The most distinctive residue at this site is a tryptophan, set in a β-strand among other hydrophobic side chains and bordered by loops rich in acidic residues. It belongs to a DUF6881 domain-containing protein from Pseudomonadota, and the binder is a 114-residue nanobody. All structures and outcomes here are computed predictions, and none has been measured.

Target sequence: MEYIDVEWLHQDSNEPVRLVSELDHRRYEIRKLEFFSGGKVGFASQDRNSPGTELGNAEVPSLTEINESLEFNGISISSQTFEILWAAHAVPAA

Starting nanobody: QVQLVESGGGLVQAGGSLRLSCAASGSIISNKRVGWYRQAPGKQRELVAAITSTGSTNYADSVKGRFTLSRDNAKNTVYLQMNSLKPEDTAVYYCNVEPFWAYWGQGTQVTVSS

Computed backbone of the complex, before any changes:
Amino acid sequence: MEYIDVEWLHQDSNEPVRLVSELDHRRYEIRKLEFFSGGKVGFASQDRNSPGTELGNAEVPSLTEINESLEFNGISISSQTFEILWAAHAVPAA
Amino acid sequence: QVQLVESGGGLVQAGGSLRLSCAASGSIISNKRVGWYRQAPGKQRELVAAITSTGSTNYADSVKGRFTLSRDNAKNTVYLQMNSLKPEDTAVYYCNVEPFWAYWGQGTQVTVSS
Repeated sequence: MEYIDVEWLHQDSNEPVRLVSELDHRRYEIRKLEFFSGGKVGFASQDRNSPGTELGNAEVPSLTEINESLEFNGISISSQTFEILWAAHAVPAA
Repeated sequence: QVQLVESGGGLVQAGGSLRLSCAASGSIISNKRVGWYRQAPGKQRELVAAITSTGSTNYADSVKGRFTLSRDNAKNTVYLQMNSLKPEDTAVYYCNVEPFWAYWGQGTQVTVSS
């Protein structure tokens, strides 16, 4: 598993400003958090999603390729860091 | 699960026109930045046109004045009107919902003959 944290620099309040993803060995998203400028956080997994947040349908490129664009600033993070963020924001309904 | 479906591609003579459509399941297009990309054989995929959630548009220099991107929120669809087509516009055209790696359609072939 690989874990990435990508800042997205833009002026659109309808798009997330930060995406935190868990990637499988093929680099497909299996869990994701989307952070919005107003403080809203969306989540997605294989079996549950908050409204408006979905797992991507494509292979996520390397951080080197992502960071070639001035719009993005991505880093690798640990599984521990991801799990802390996931527990804080992907709250089960029950 | 998000599905994006491109249509409207085909074979056309140079100077001709085509209109591509990108339709999505749900409302994902109406609230998101949508881009059209193209990829010719042996080349990297390149951005052609993008539209923001507020309707602002941006075009690659190679297509400015010839291509027009529009959105129909009621139909959850984005259109790419391509006029004055040239052989160098030949490619598979993909729609994408940002960020560029997240959601892609399967592509539609555009072939412009001389």

Numbering runs sequentially along each chain and follows no antibody scheme. In the starting model, the binder's CDR3 loop lies across that tryptophan, Trp8, and the target's Leu19, Val60, Pro61, Ile66 and Phe72. CDR1 and CDR2 meet the target loop from Asp12 to Glu15. Each mutant is made from the running best and compared with it.

## Ser53→Lys

The Ser53→Lys mutant is predicted to perform worse against the target than the running best, which is still the starting design. In CDR2, Ser53 hydrogen-bonds to the target's Asp12 and Asn14 and rests against Asn14. Lysine might seem a natural partner for an acidic loop, but the mutant has no reliable docked structure. Probably a short hydroxyl fits this close approach better than a long, charged chain.

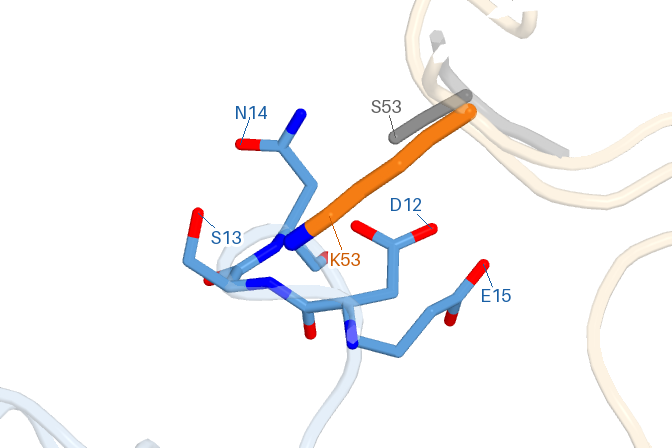
Ser53→Lys overlaid on the earlier pose near the target's Asp12, Asn14 and Glu15, with the old side chain gray, the new one orange and target residues blue. Each close-up shows one of several predicted models, with close polar atoms joined by dashes; the description keeps to bonds found in a majority of the models.

## Tyr103→Arg

Computed against the running best, Tyr103→Arg is negative for binding. This CDR3 tyrosine lies along the target's Glu54, Leu55 and Gly56, and hydrogen-bonds to the target's Lys32 and the backbone of Glu54. With arginine, the binder's placement becomes uncertain. Losing the ring and bringing a positive charge toward a lysine could both contribute.

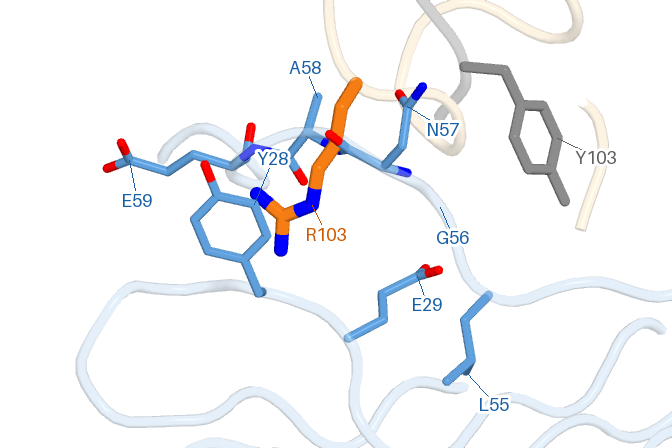
Tyr103→Arg overlaid on the earlier pose, with the target's Leu55, Gly56, Asn57 and Glu59.

## Trp101→Ile

Trp101→Ile brings a predicted loss of affinity. The CDR3 tryptophan covers a hydrophobic patch formed by the target's Val60, Pro61, Ile66 and Phe72, and the mutant settles into no convincing pose. Isoleucine is also hydrophobic, but it is probably too small to span what the indole covers.

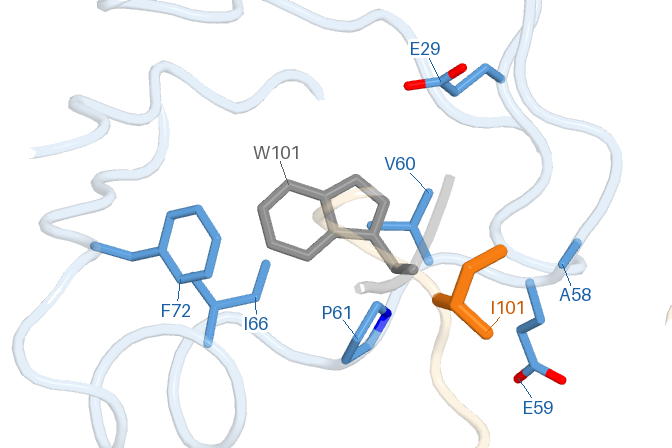
Trp101→Ile with the target's Val60, Pro61, Ile66 and Phe72.

## Asn31→Pro

With Asn31→Pro, the nanobody is predicted to be a better binder, and this mutant becomes the running best. In CDR1, Asn31 only grazes the target's Asn14 and Glu15, whereas proline packs against Asn14. Its ring also restricts the backbone, which may hold the loop in a useful shape. The improvement comes even though the binder's Ser53 loses its backbone hydrogen bond to the target's Asp12.

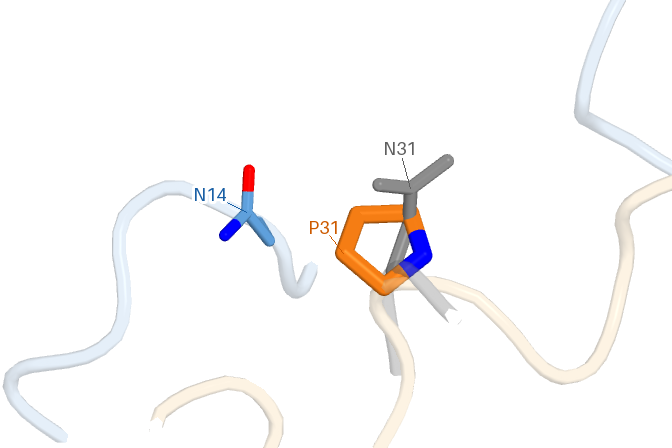
Asn31→Pro beside the target's Asn14.

## Pro31→Gly

Pro31→Gly is modelled as affinity-lowering, so proline stays. Glycine makes only glancing contact with the target's Asn14 and Glu15, and the binder's Arg33 stops packing against Glu15. Proline has now outranked both asparagine and glycine, consistent with a benefit from its packing, its rigidity or both.

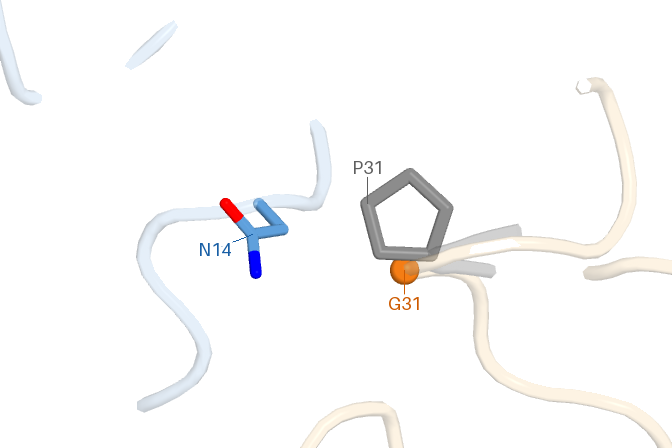
Pro31→Gly beside the target's Asn14.

## Phe100→His

The Phe100→His mutant is expected to perform worse than the running best. In that design, this CDR3 phenylalanine sits against the target's Val6, Leu19 and Phe72. The mutant cannot be placed with confidence. Histidine keeps a flat ring, but its polar nitrogens would likely find no partners among these nonpolar side chains.

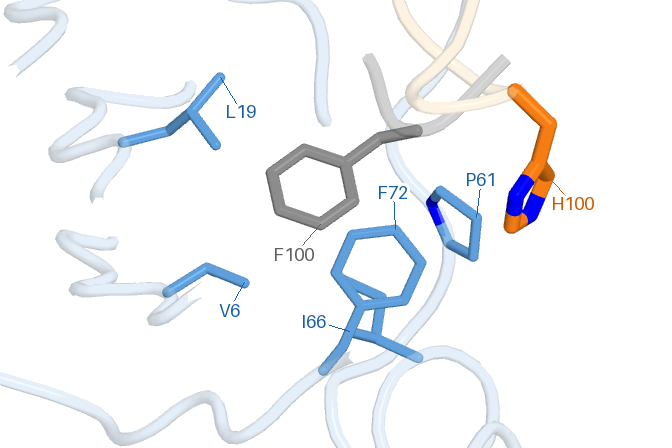
Phe100→His among the target's Val6, Leu19, Pro61, Ile66 and Phe72.

## Lys32→Arg

The computed outcome of Lys32→Arg in the binder's CDR1 is positive for binding, and the mutation is carried forward. Lysine forms a salt bridge with the target's Glu15. Arginine instead packs against Glu15, makes a salt bridge with Glu34 and hydrogen-bonds to the backbone of Gly52. The charge is unchanged, so the advantage probably lies in the guanidinium group's reach and its ability to donate hydrogen bonds in several directions. Meanwhile, the binder's Tyr103 loses contact with the target's Leu55.

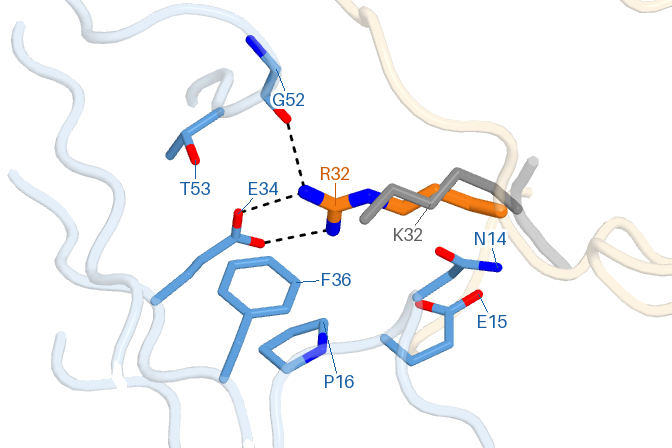
The binder's Lys32→Arg with the target's Glu15, Glu34 and Gly52.

## Ile29→Leu

For Ile29→Leu, the prediction is a loss of affinity, and isoleucine is retained. Neither side chain keeps a steady contact with the target, so the contacts do not explain the result. An effect on the shape of CDR1 is possible.

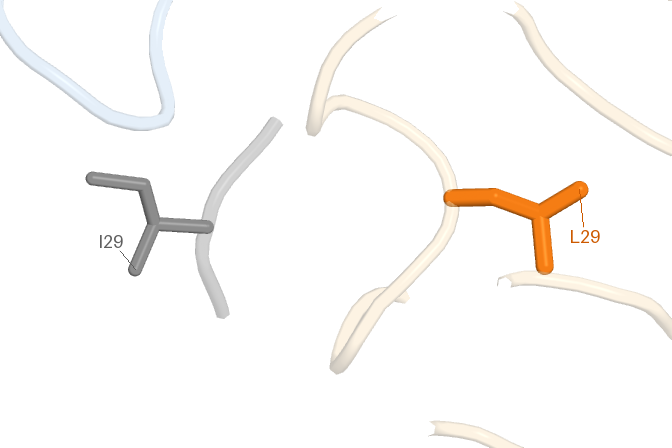
Ile29→Leu, with the old binder overlaid on the new pose and no target residue close enough to draw.

## Arg32→Gln

Arg32→Gln is predicted to make a far poorer binder than the running best, and no trustworthy pose emerges. Glutamine can donate hydrogen bonds, but it is shorter and neutral, so it cannot replace arginine's salt bridge to the target's Glu34. Since lysine also supports a docked complex, positive charge appears to matter here.

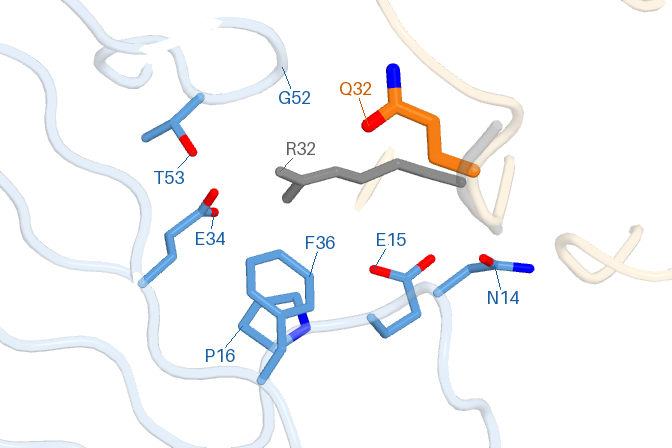
Arg32→Gln overlaid on the earlier pose, with the target's Glu15, Glu34 and Gly52.

## Ser30→Gln

Ser30→Gln is modelled as roughly affinity-preserving, and the running best keeps its serine. Neither residue at this CDR1 position engages the target consistently, which fits the tolerance for a longer polar side chain.

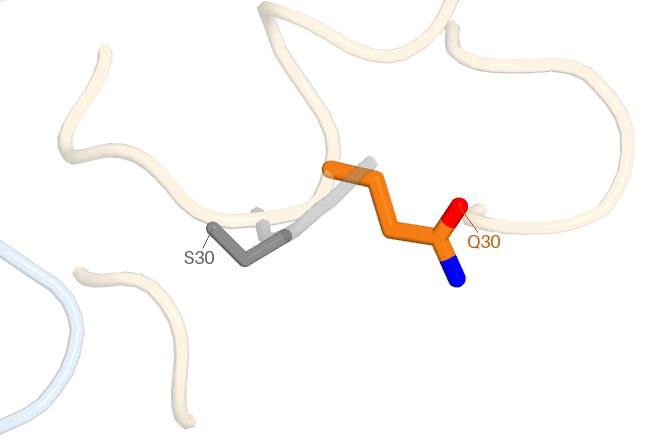
Ser30→Gln, with the old binder overlaid on the new pose and no target residue within drawing range.

## Tyr103→Phe

The Tyr103→Phe mutant is predicted to perform far worse than the running best. The ring still lies along the target, now touching Glu54, Leu55, Gly56 and Asn57, but the hydrogen bonds to the target's Lys32 and the Glu54 backbone are gone. Only the hydroxyl has been removed, so those bonds appear to be worth more than the extra packing. With the arginine result, this suggests that the position needs tyrosine's particular combination of ring and hydroxyl.

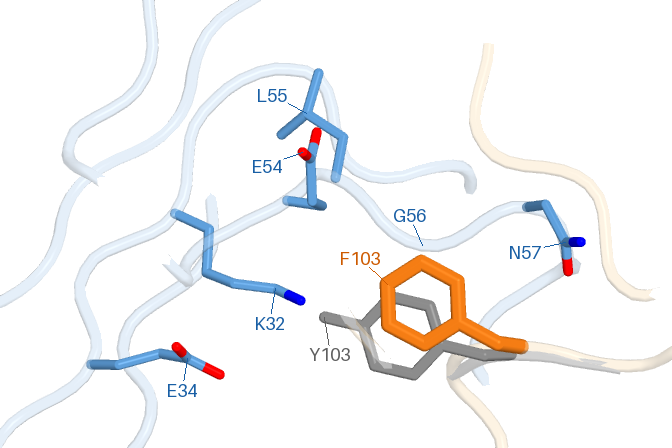
Tyr103→Phe with the target's Lys32 and the stretch from Glu54 to Asn57.

## Ser27→Thr

Computed against the running best, Ser27→Thr is strongly negative for binding. This CDR1 serine merely brushes the target's Gly52, yet the mutant has no dependable pose. So slight a contact does not account for so large an effect, though threonine's branched side chain might crowd the approach or disturb the loop.

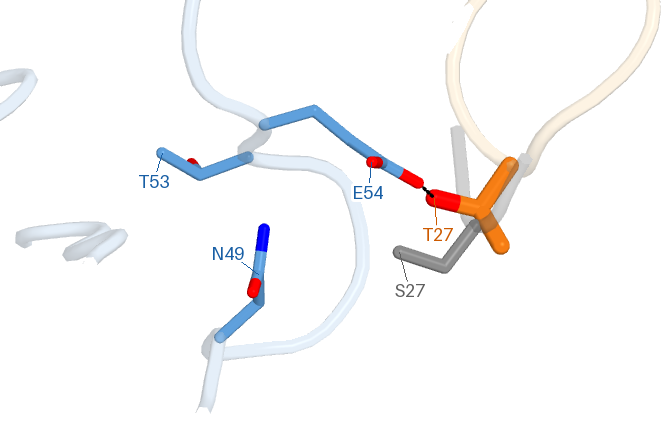
Ser27→Thr near the target's Asn49, Thr53 and Glu54.

## Ala102→Gly

Ala102→Gly gives a predicted drop in affinity and is set aside. Both residues make a backbone-to-backbone hydrogen bond with the target's Asn57, and in the mutant the binder's Tyr103 even regains contact with Leu55. The contacts therefore offer no explanation. Glycine may make CDR3 more flexible and so more costly to order on binding.

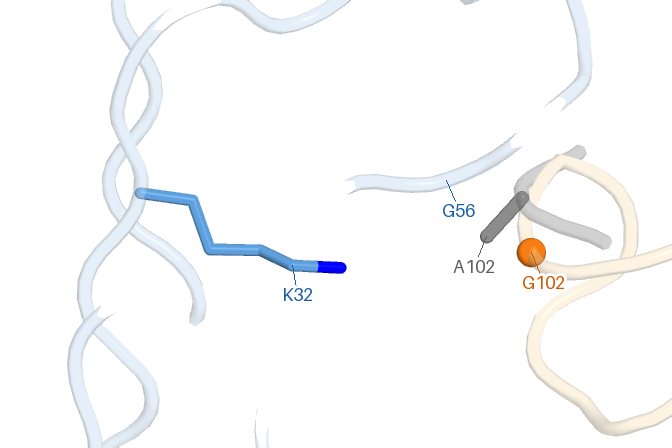
Ala102→Gly near the target's Lys32 and Gly56.

## Trp101→Pro

Trp101→Pro is expected to yield a much poorer binder than the running best. The indole that covers the target's Val60, Pro61, Ile66 and Phe72 is gone, and the binding mode is left unresolved. Like isoleucine, proline is probably too small for the patch. It may also distort the backbone next to the binder's Ala102, which pairs with the target's Asn57.

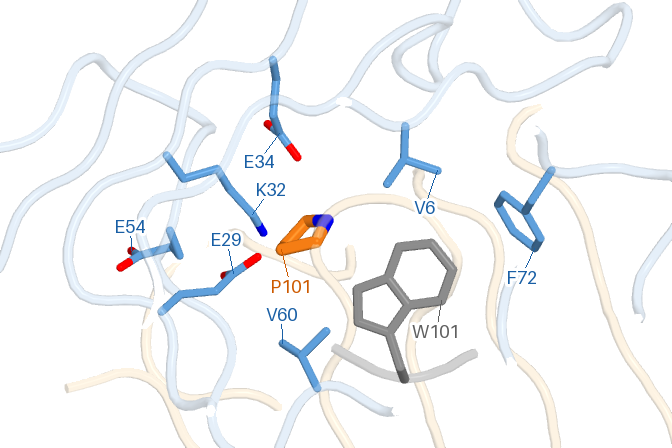
Trp101→Pro overlaid on the earlier pose, with target residues including Val6, Val60 and Phe72.

## Glu98→Ser

Glu98→Ser is modelled as affinity-enhancing and joins the running best. Both residues at this CDR3 position pack against the target's Trp8, but serine adds a hydrogen bond to Glu15. Removing a negative charge near that glutamate probably helps too. Elsewhere, the binder's Tyr103 picks up the target's Leu55, while its Arg33 loses a salt bridge to Glu71 and its Phe100 loses a contact with Pro61.

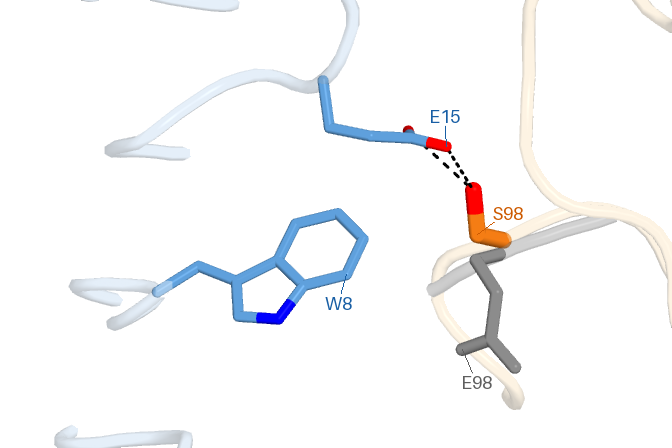
Glu98→Ser with the target's Trp8 and Glu15.

## Arg32→Ser

The Arg32→Ser mutant is predicted to perform far worse than the running best and finds no well-defined position on the target. Serine is uncharged and much too short to link the target's Glu15, Glu34 and Gly52 as arginine does. This agrees with the glutamine result: polarity alone seems insufficient.

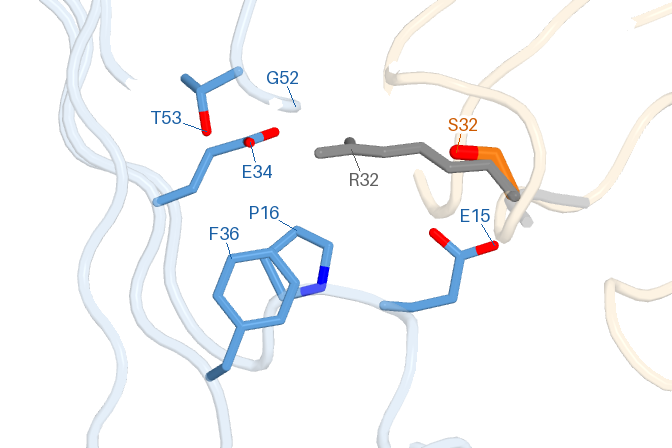
Arg32→Ser overlaid on the earlier pose, with the target's Glu15, Glu34 and Gly52.

## Ala102→Gly with Ser98 present

On the Ser98 background, the computed outcome of Ala102→Gly is again negative for binding, so alanine remains. The backbone bond to the target's Asn57 persists. The binder's Phe100 adds contacts with the target's Pro61 and Ile66, and its Trp101 with Val6. Once more, extra contacts accompany a poorer prediction, and loop flexibility is a plausible but unproven cause.

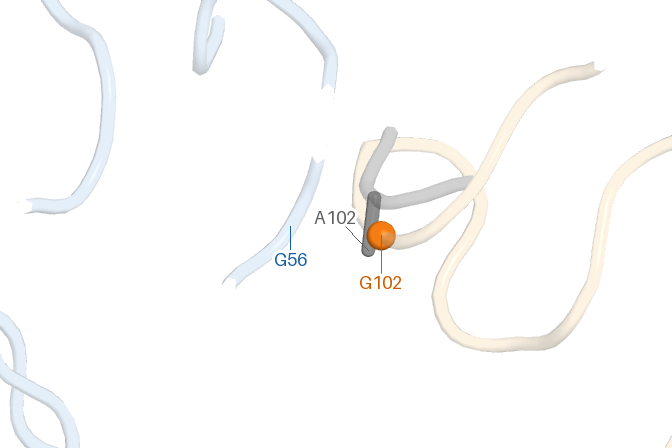
Ala102→Gly near the target's Gly56.

## The resulting design

The best design overall carries Asn31→Pro, Lys32→Arg and Glu98→Ser. Its predicted binding is far better than that of the starting nanobody, and its interface is modelled with confidence.

Final nanobody: QVQLVESGGGLVQAGGSLRLSCAASGSIISPRRVGWYRQAPGKQRELVAAITSTGSTNYADSVKGRFTLSRDNAKNTVYLQMNSLKPEDTAVYYCNVSPFWAYWGQGTQVTVSS

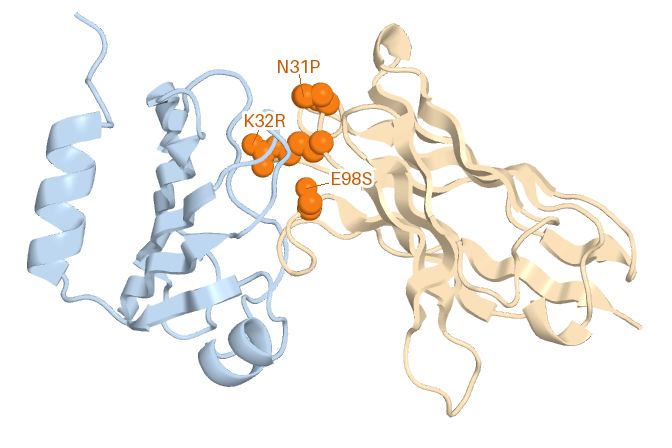
The whole final complex, with the target pale blue, the binder pale orange and the side chains that differ from the start shown as orange spheres.

## What this target wants

Over the hydrophobic surface, the predictions favor large aromatic side chains in CDR3: Trp101 across the target's Val60, Pro61, Ile66 and Phe72, and Phe100 against Phe72. The binder's Pro99, never varied, covers the target's Trp8, Leu19 and Phe72. Tyrosine is preferred at binder position 103, where its hydroxyl reaches the target's Lys32 and the Glu54 backbone. Alanine is preferred over glycine at 102, where the backbone pairs with the target's Asn57.

Around the acidic residues, the predictions favor a long, positive side chain at binder position 32, with arginine ahead of lysine, to engage the target's Glu15, Glu34 and Gly52. They also favor small hydroxyl side chains at 53 and 98, facing the target's Asp12, Asn14 and Glu15, and proline at 31 against Asn14.

The changes they disfavor in the binder are neutral residues at 32, smaller residues at 101, histidine at 100, arginine or phenylalanine at 103, lysine at 53, a return to glutamate at 98, and glycine at 31 or 102. Ser27 and Ile29 are best left alone despite having little or no target contact, while position 30 appears to tolerate glutamine.